Side-chain choices for a minibinder against a bacterial carboxymuconolactone decarboxylase

An arginine on a helix near the N-terminus of the target, a bacterial carboxymuconolactone decarboxylase protein, stands out at this site: it meets both the first and third helices of an 84-residue minibinder. All complexes here are computed, and effects on binding are estimated from their modelled interfaces rather than measured.

The target sequence: MNAERYERGARMLAAVDGVAGLEVVETLAKSFPDFARYVVEFPFGDIYTREGLGLRERELATVAALCALGNALSQLRVHVHAALHVGCKPGEVVEVVMQMAVYAGFPAALNGLSVVREVFAETGIQLPLD

The starting binder: DRDERSRRIAYELARRNPENLNDVYEYILERPDTPAGILAVRAIKSVGIPSGEIPPDTRERLRRLAADPAVSDETREHLEAILA

Folding the sequences together gives this model.
């Protein structure tokens, strides 16, 4: 009985990722419909609904992980939007990405800051931050 | 319990982020019956936002979409639940 799991995932995906998450599902569902369903059900339906960590902390950890990977910039963009949406302050997002220079090197951090700049421009957040 | 908590969290996020919620509504209005459009309408339905809290212009546009004969029965059913 996974209809409940899917609907739980759907409301969390829309609430956390908004349109950026919808676009990921749209693109994926055309070619890989089962995997699109897994993206809804497992990260959003199962993991993100667990009580042990709040959504703010989850999104900051996710931004760090995607930035540090260095090859996941399209997903980093989705999750910078999501971080802002769940209540992370713009400064917190910038701090997380800058910190990756320490652990993933300046190229990864610079690419991450480029994504941050683009998302902030799209959402009306002025740089530099006060 | 998990379902109820996730509905509460999603509702609170929608209230805190009206611009993002409106973008989701626009997605439904512009792309009904696409995979993501169906996901979005199911998501909104499952959150349970009172129909009176939907901005009046958006509510009217959703009502018109629900009446559109080109819209699938599945999407119409979800829209009717949202507007109830």
């Amino acid at each position: 009985m996974n209809a409940e799991r899917y609907e739980r995932g759907a409301r969390m995906l829309a609430a956390v990722d908004g349109v950026a998450g919808l676009e990921v599902v749209e693109t994926l569902a055309k070619s890989f419909p089962d995997f699109a369903r897994y993206v809804v059900e497992f990260p959003f339906g199962d993991i993100y609904t667990r009580e042990g960590l709040g959504l703010r902390e989850r999104e900051l950890a996710t931004v760090a992980a995607l930035c540090a990977l260095g090859n996941a910039l399209s997903q980093l963009r989705v999750h910078v939007h999501a971080a802002l949406h769940v209540g992370c302050k713009p400064g917190e997002v910038v701090e997380v990405v800058m910190q990756m220079a320490v652990y993933a090197g300046f190229p990864a951090a610079l690419n991450g800051l480029s994504v941050v700049r683009e998302v902030f421009a799209e959402t009306g957040i002025q740089l530099p931050l006060d | 319990d998990r379902d109820e908590r996730s509905r509460r969290i999603a509702y609170e996020l929608a209230r805190r982020n009206p611009e993002n919620l409106n973008d989701v509504y626009e997605y439904i209005l512009e792309r009904p019956d696409t995979p993501a459009g169906i996901l979005a309408v199911r998501a909104i339905k499952s959150v349970g936002i009172p129909s009176g809290e939907i901005p009046p212009d958006t509510r009217e546009r959703l009502r018109r979409l629900a009446a559109d004969p080109a819209v699938s029965d599945e999407t119409r059913e979800h829209l009717e639940a949202i507007l109830a």

That arginine is the target's Arg11. Elsewhere, binder helix 2 lies against target Val19, Leu22 and His85, while helix 3 begins beside target Glu26. Each design makes one replacement in the parent sequence, the best binder so far, and is compared with it.

What does tryptophan in place of Arg7 do in binder helix 1?

Result: It is predicted to diminish binding sharply. The arginine rests against target Arg11 despite their shared positive charge, whereas the tryptophan design has no reliable bound arrangement. The rigid ring may fit poorly here.

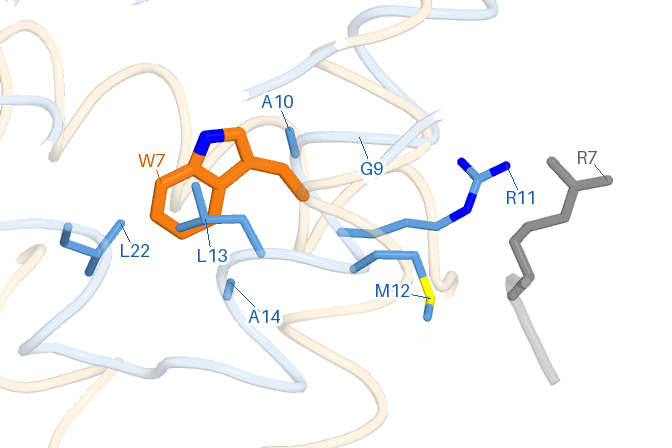
Tryptophan (orange) in place of binder Arg7 (gray), overlaid on the parent's pose, with target Ala10, Arg11 and Ala14 (blue). These views use one predicted model apiece and draw its polar contacts as dashes; a bond that most other predictions lack is treated as absent in the text.

How does lysine in place of Ala36 fare, early in binder helix 3?

Result: This replacement is expected to hurt badly. Alanine sits against target Leu22 and Glu26, its backbone hydrogen bonded to the glutamate. With lysine, the binder cannot be placed confidently, suggesting that space matters more here than an opposite charge.

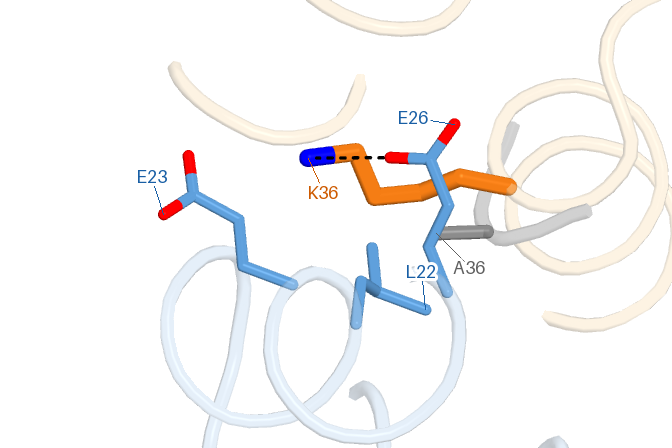
Lysine in place of binder Ala36, with target Leu22, Glu23 and Glu26.

What about leucine in place of Ala43, further along binder helix 3?

Result: It is predicted to be very harmful. Leucine keeps alanine's contact with target Ala10 and adds Arg11, but binder Val24 and Pro35 lose their contacts with target Leu22 and Ala29, respectively. Despite new polar contacts elsewhere, the bulk probably disturbs how the helices sit.

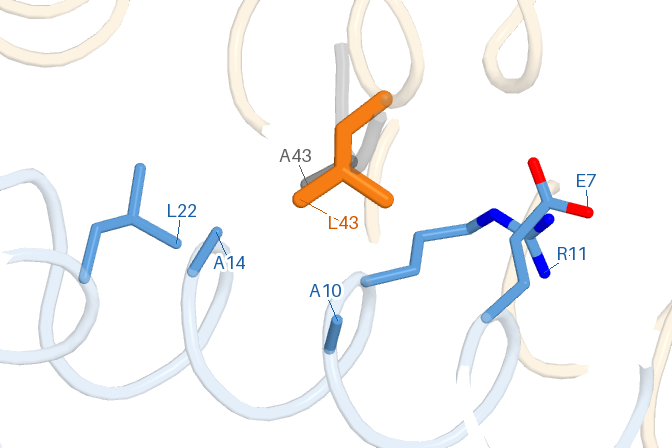
Leucine in place of binder Ala43, with target Ala10, Arg11 and Ala14.

What follows from threonine in place of Ser6 in binder helix 1?

Result: The replacement is expected to hurt. Threonine retains serine's hydrogen bond to target Arg11 and contact with Met12, and also touches target Arg8 and Thr49. Binder Val47, however, loses contact with Arg11, so the extra methyl group may unsettle the packing around that arginine.

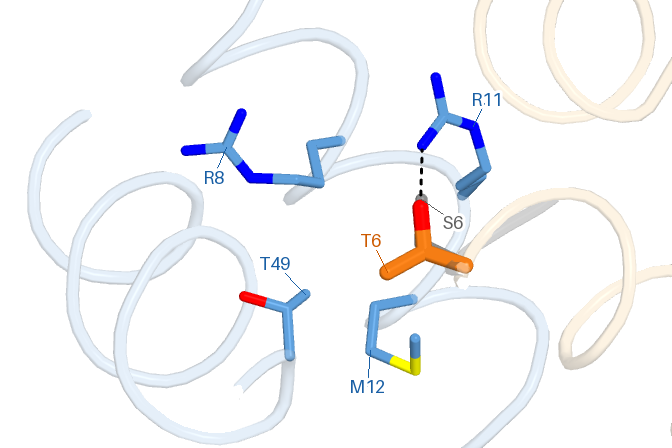
Threonine in place of binder Ser6, with target Arg8, Arg11, Met12 and Thr49.

How does the binder loop before helix 3 respond to valine in place of Thr34?

Result: Predicted binding is greatly diminished. Threonine hydrogen bonds to target Glu26, and the valine design yields no dependable complex. Since valine has nearly the same shape but no hydroxyl, that bond is probably important.

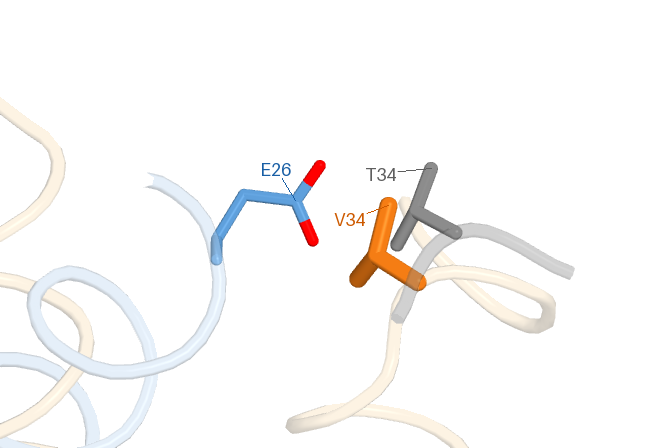
Valine in place of binder Thr34, overlaid on the parent's pose, with target Glu26.

Back in binder helix 3, what does leucine in place of Ala36 do?

Result: It is predicted to be very harmful. Alanine's close fit against target Leu22 and Glu26 gives way to an uncertain placement of the binder. Charged lysine and nonpolar leucine fare alike, which points to size as the likely problem.

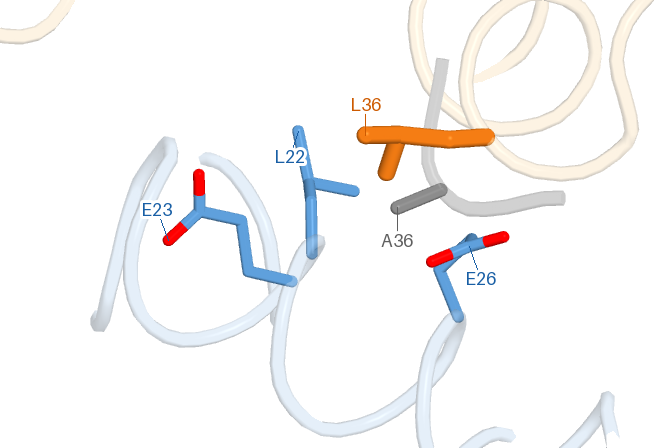
Leucine in place of binder Ala36, with target Leu22, Glu23 and Glu26.

What happens when a charge in binder helix 1 is reversed, with glutamate in place of Arg7?

Result: The reversal is predicted to diminish binding. A like-charge pairing with target Arg11 becomes a salt bridge, but binder Asp3 loses its own salt bridge and backbone hydrogen bond to that arginine. Binder Asn20 also loses its hydrogen bond to target His85. The new acid may simply compete with Asp3.

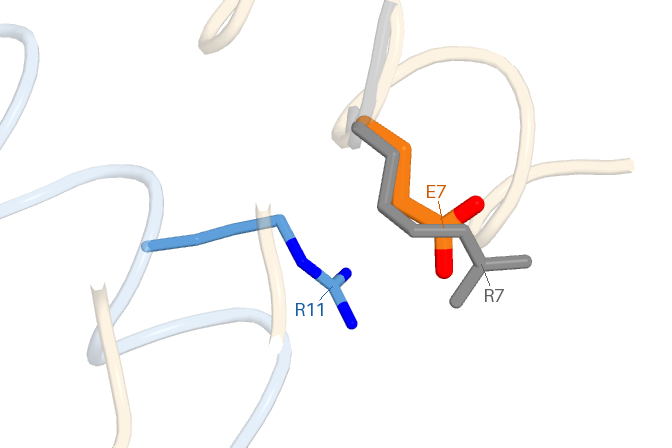
Glutamate in place of binder Arg7, with target Arg11.

How does glutamine in place of Asn20 fare in binder helix 2?

Result: It is predicted to boost binding, and this design becomes the parent sequence. Both amides touch and hydrogen bond to target His85. Glutamine, one methylene longer, also reaches target Gly18 and bonds to the backbone of target Ala15, though these contacts need not be the cause of the gain.

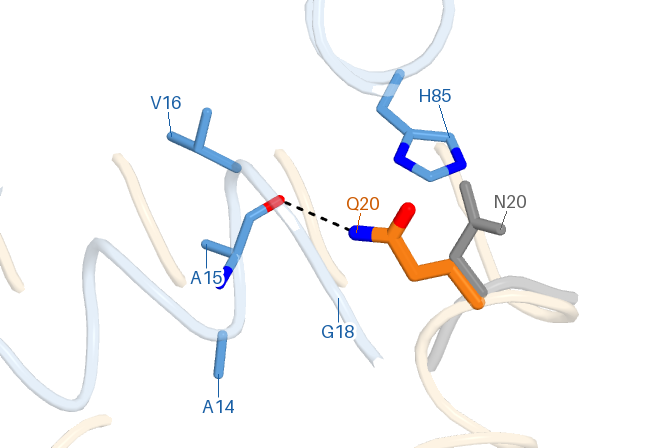
Glutamine in place of binder Asn20, with target Ala15, Gly18 and His85.

What comes of tyrosine in place of Ser46 in binder helix 3?

Result: This is expected to hurt considerably. Serine's hydrogen bond to target Arg11 is exchanged for packing against target Glu7 and Arg11, and binder Arg42 loses its salt bridge to Glu7. The ring appears to disrupt a polar patch.

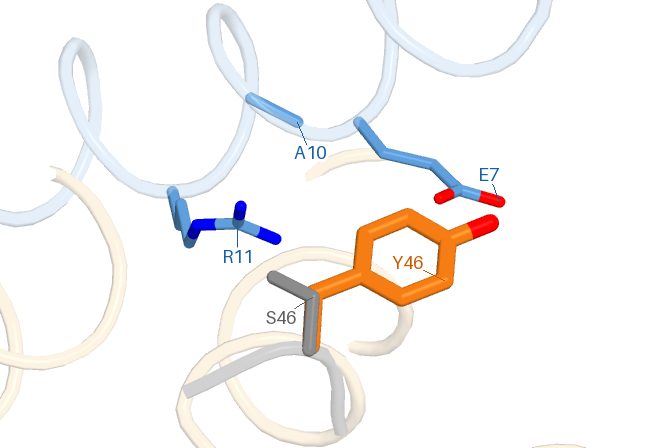
Tyrosine in place of binder Ser46, with target Glu7, Ala10 and Arg11.

And isoleucine in place of Ala40, in the same binder helix?

Result: The replacement is predicted to be severely harmful. Alanine lies against target Leu22, while with isoleucine no convincing complex emerges. There is probably too little room for a branched side chain.

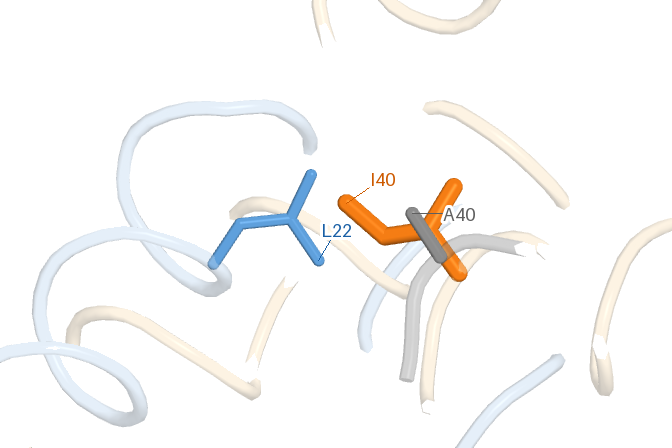
Isoleucine in place of binder Ala40, overlaid on the parent's pose, with target Leu22.

What does histidine in place of Ala43 do to binder helix 3?

Result: It greatly diminishes predicted binding. Histidine leaves alanine's partner, target Ala10, to touch target Ala14 and Ala15 and bond to the Arg11 backbone. Binder Gln20 loses target Ala15 and Gly18, and binder Arg16 loses its bond to the target Val86 backbone, suggesting that the ring shifts the interface.

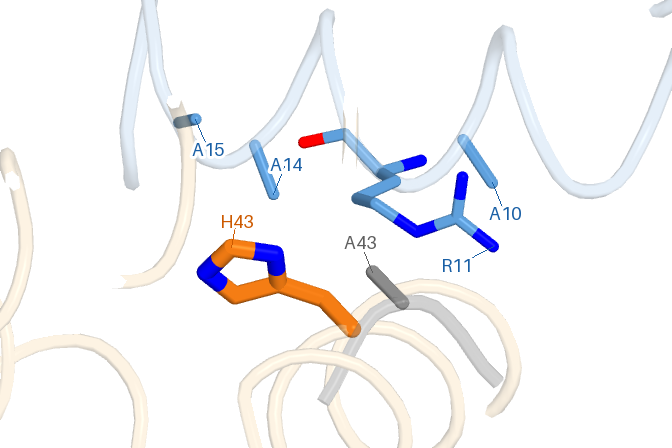
Histidine in place of binder Ala43, with target Ala10, Arg11, Ala14 and Ala15.

How does the binder fare with alanine in place of Ser46?

Result: This replacement is predicted to be harmful. Alanine touches target Glu7 and Arg11 and bonds to the arginine through its backbone, but lacks serine's hydroxyl. Binder Ser6 loses contact with target Met12, and binder Thr34 its bond to target Glu26. Taken with tyrosine, this suggests that the position suits something both small and polar.

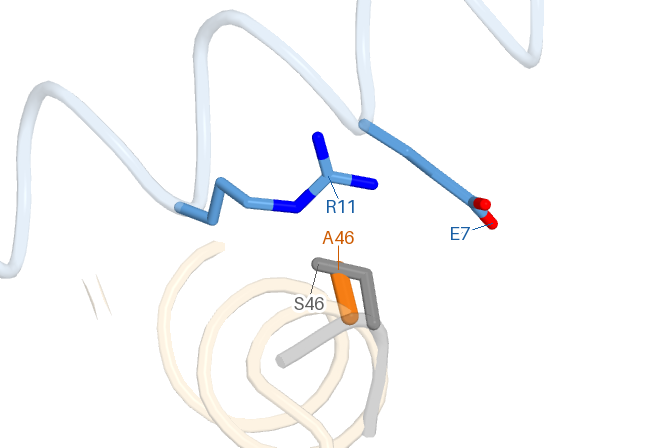
Alanine in place of binder Ser46, with target Glu7 and Arg11.

What about glycine in place of Ala36 in binder helix 3?

Result: It is expected to help, and it joins the parent sequence. Glycine gives up alanine's packing but keeps the backbone hydrogen bond to target Glu26. Binder Tyr27 now bonds to that glutamate, binder Thr34 rests against it, and binder Leu39 reaches target Leu13, although binder Arg16 loses its bond to target Val86. Removing the methyl group may let the helix settle closer, consistent with the lysine and leucine designs.

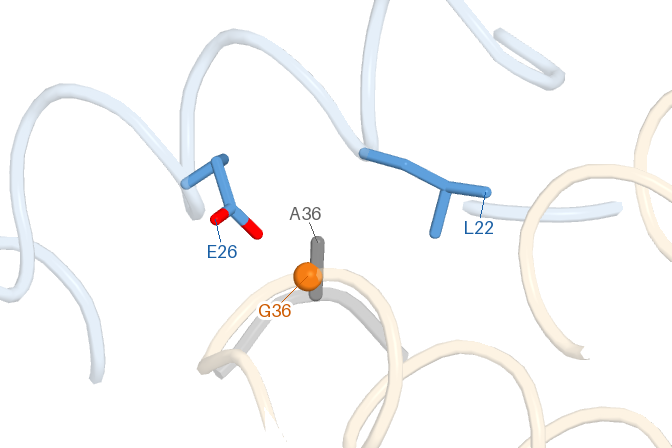
Glycine in place of binder Ala36, with target Leu22 and Glu26.

What is the effect of tryptophan in place of Arg5 in binder helix 1?

Result: It is predicted to diminish binding. Arginine hydrogen bonds to the backbone of target Thr49 and lies against Glu51. Tryptophan touches both without that bond, and binder Ser46 loses its bond to target Arg11. A flexible, positive side chain seems better suited beside the glutamate.

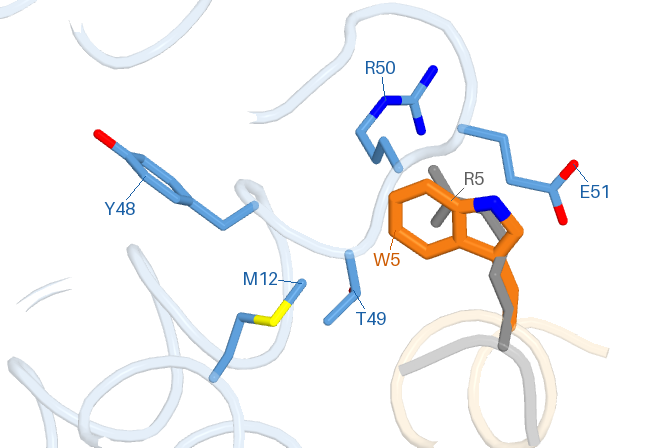
Tryptophan in place of binder Arg5, with target Thr49, Arg50 and Glu51.

How does binder helix 3 take valine in place of Ala43?

Result: Valine is expected to hurt. It extends alanine's contact with target Ala10 to target Arg11 and Ala14, and other contacts appear elsewhere, but binder Leu39 loses target Leu13 and Val40. As with leucine and histidine, added bulk seems to cost contacts further away.

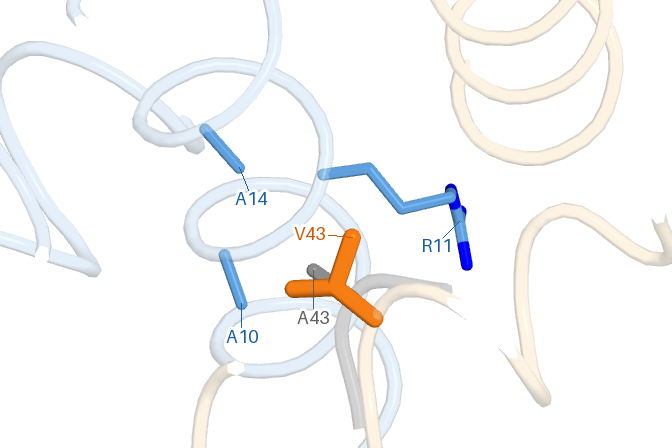
Valine in place of binder Ala43, with target Ala10, Arg11 and Ala14.

What does valine in place of Leu13 do in binder helix 1?

Result: It is predicted to be harmless but no improvement, so the parent sequence stays. Leucine touches target Ala15 and Val86, while the shorter valine reaches only Ala15. Gains elsewhere, such as binder Asn17 against target His85, may compensate.

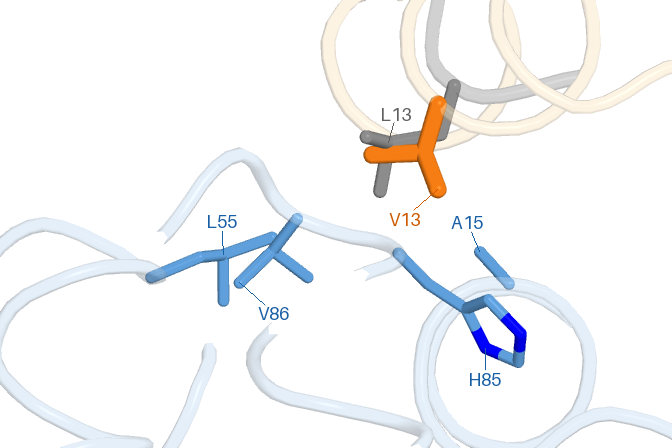
Valine in place of binder Leu13, with target Ala15, His85 and Val86.

And threonine in place of Gln20, in binder helix 2?

Result: Predicted binding is about unchanged, and glutamine is kept. Threonine still touches target His85 but lacks glutamine's hydrogen bonds and its contact with target Gly18, while binder Asn17 gains packing against His85. Those bonds therefore seem dispensable, and the contacts leave glutamine's advantage over asparagine unexplained.

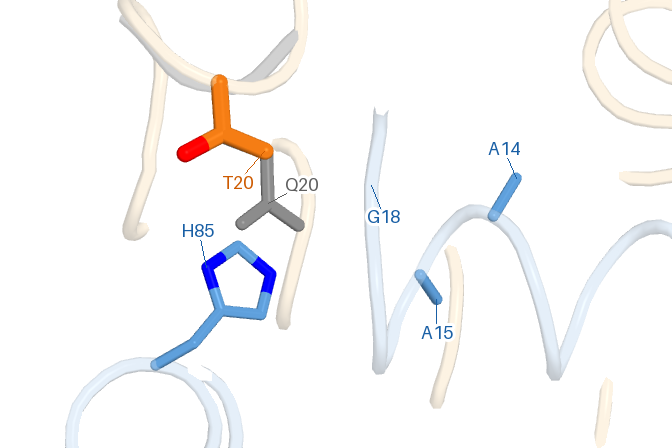
Threonine in place of binder Gln20, with target Ala15, Gly18 and His85.

What happens with phenylalanine in place of Ala14 in binder helix 1?

Result: The replacement is predicted to be helpful and enters the parent sequence. The binder's alanine has no consistent contact with the target, whereas the ring lies on the target's Ala14 and Ala15. Binder Ile9 and Val47 also regain contact with target Met12 and Arg11, respectively. The target's small alanines probably offer a nonpolar surface with room for a ring.

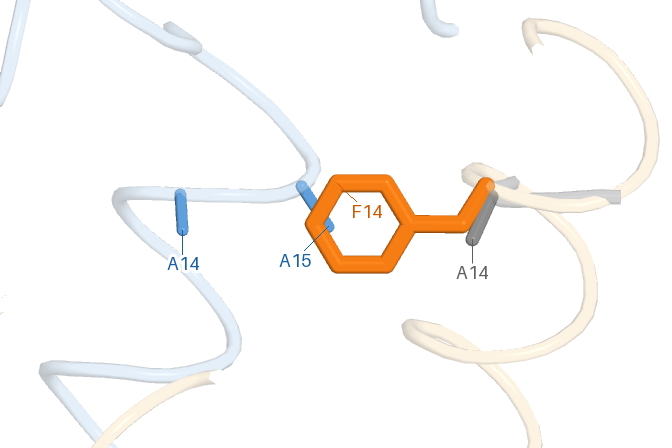
Phenylalanine in place of binder Ala14, with target Ala14 and Ala15.

How does alanine in place of Pro35 fare at the start of binder helix 3?

Result: It is expected neither to help nor to hurt, and proline stays. Proline's packing against target Glu26 and Ala29 is exchanged for a backbone hydrogen bond to Glu26. Alanine has the backbone NH that proline lacks, and the trade appears even.

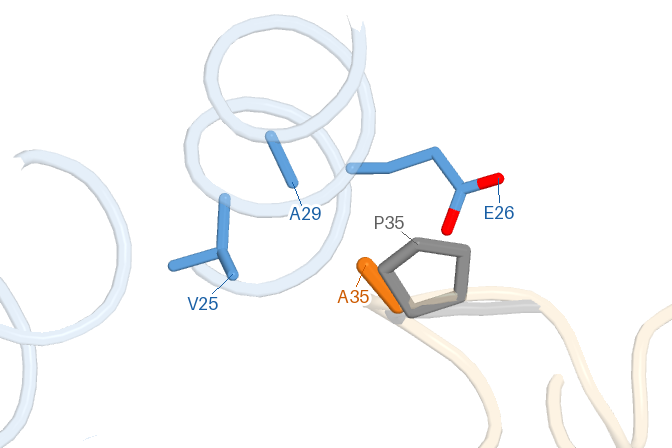
Alanine in place of binder Pro35, with target Val25, Glu26 and Ala29.

The best design overall carries glutamine in place of Asn20, glycine in place of Ala36 and phenylalanine in place of Ala14. Its interface is confidently modelled, and together these replacements are predicted to boost binding greatly over the start.

Its sequence: DRDERSRRIAYELFRRNPEQLNDVYEYILERPDTPGGILAVRAIKSVGIPSGEIPPDTRERLRRLAADPAVSDETREHLEAILA

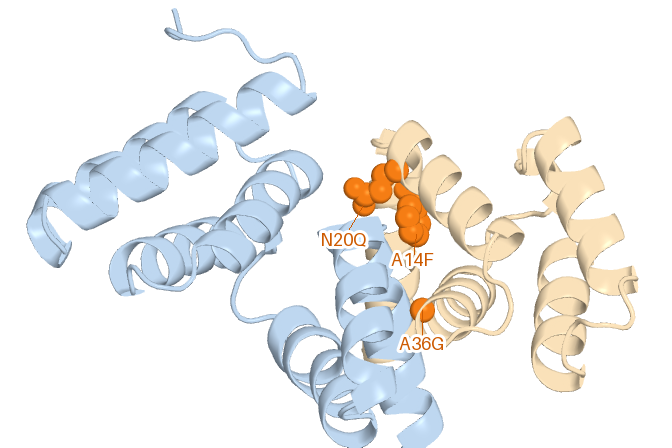
The whole final complex, with the target pale blue, the binder pale orange and side chains that differ from the start as orange spheres.

The predictions favor a binder that surrounds target Arg11 with an acidic Asp3 and small, polar Ser6 and Ser46, and that meets target Glu26 with the hydroxyl of Thr34 and the backbone of Gly36. Binder Arg5 and Arg42 pair with target Glu51 and Glu7, and binder Leu39 occupies a nonpolar patch that includes target Leu13, Leu22 and Val40. An aromatic ring is favored at binder position 14, while glutamine or threonine serves at position 20, beside target His85. Binder positions 13 and 35 tolerate valine and alanine, respectively.

Above all, the predictions favor a low profile along binder helix 3, with glycine at 36, alanine at 40 and 43, and serine at 46. They argue against added bulk at those positions, tryptophan at 5 or 7, threonine at 6, losing the hydroxyl at 34, and glutamate at 7, even though it forms a salt bridge.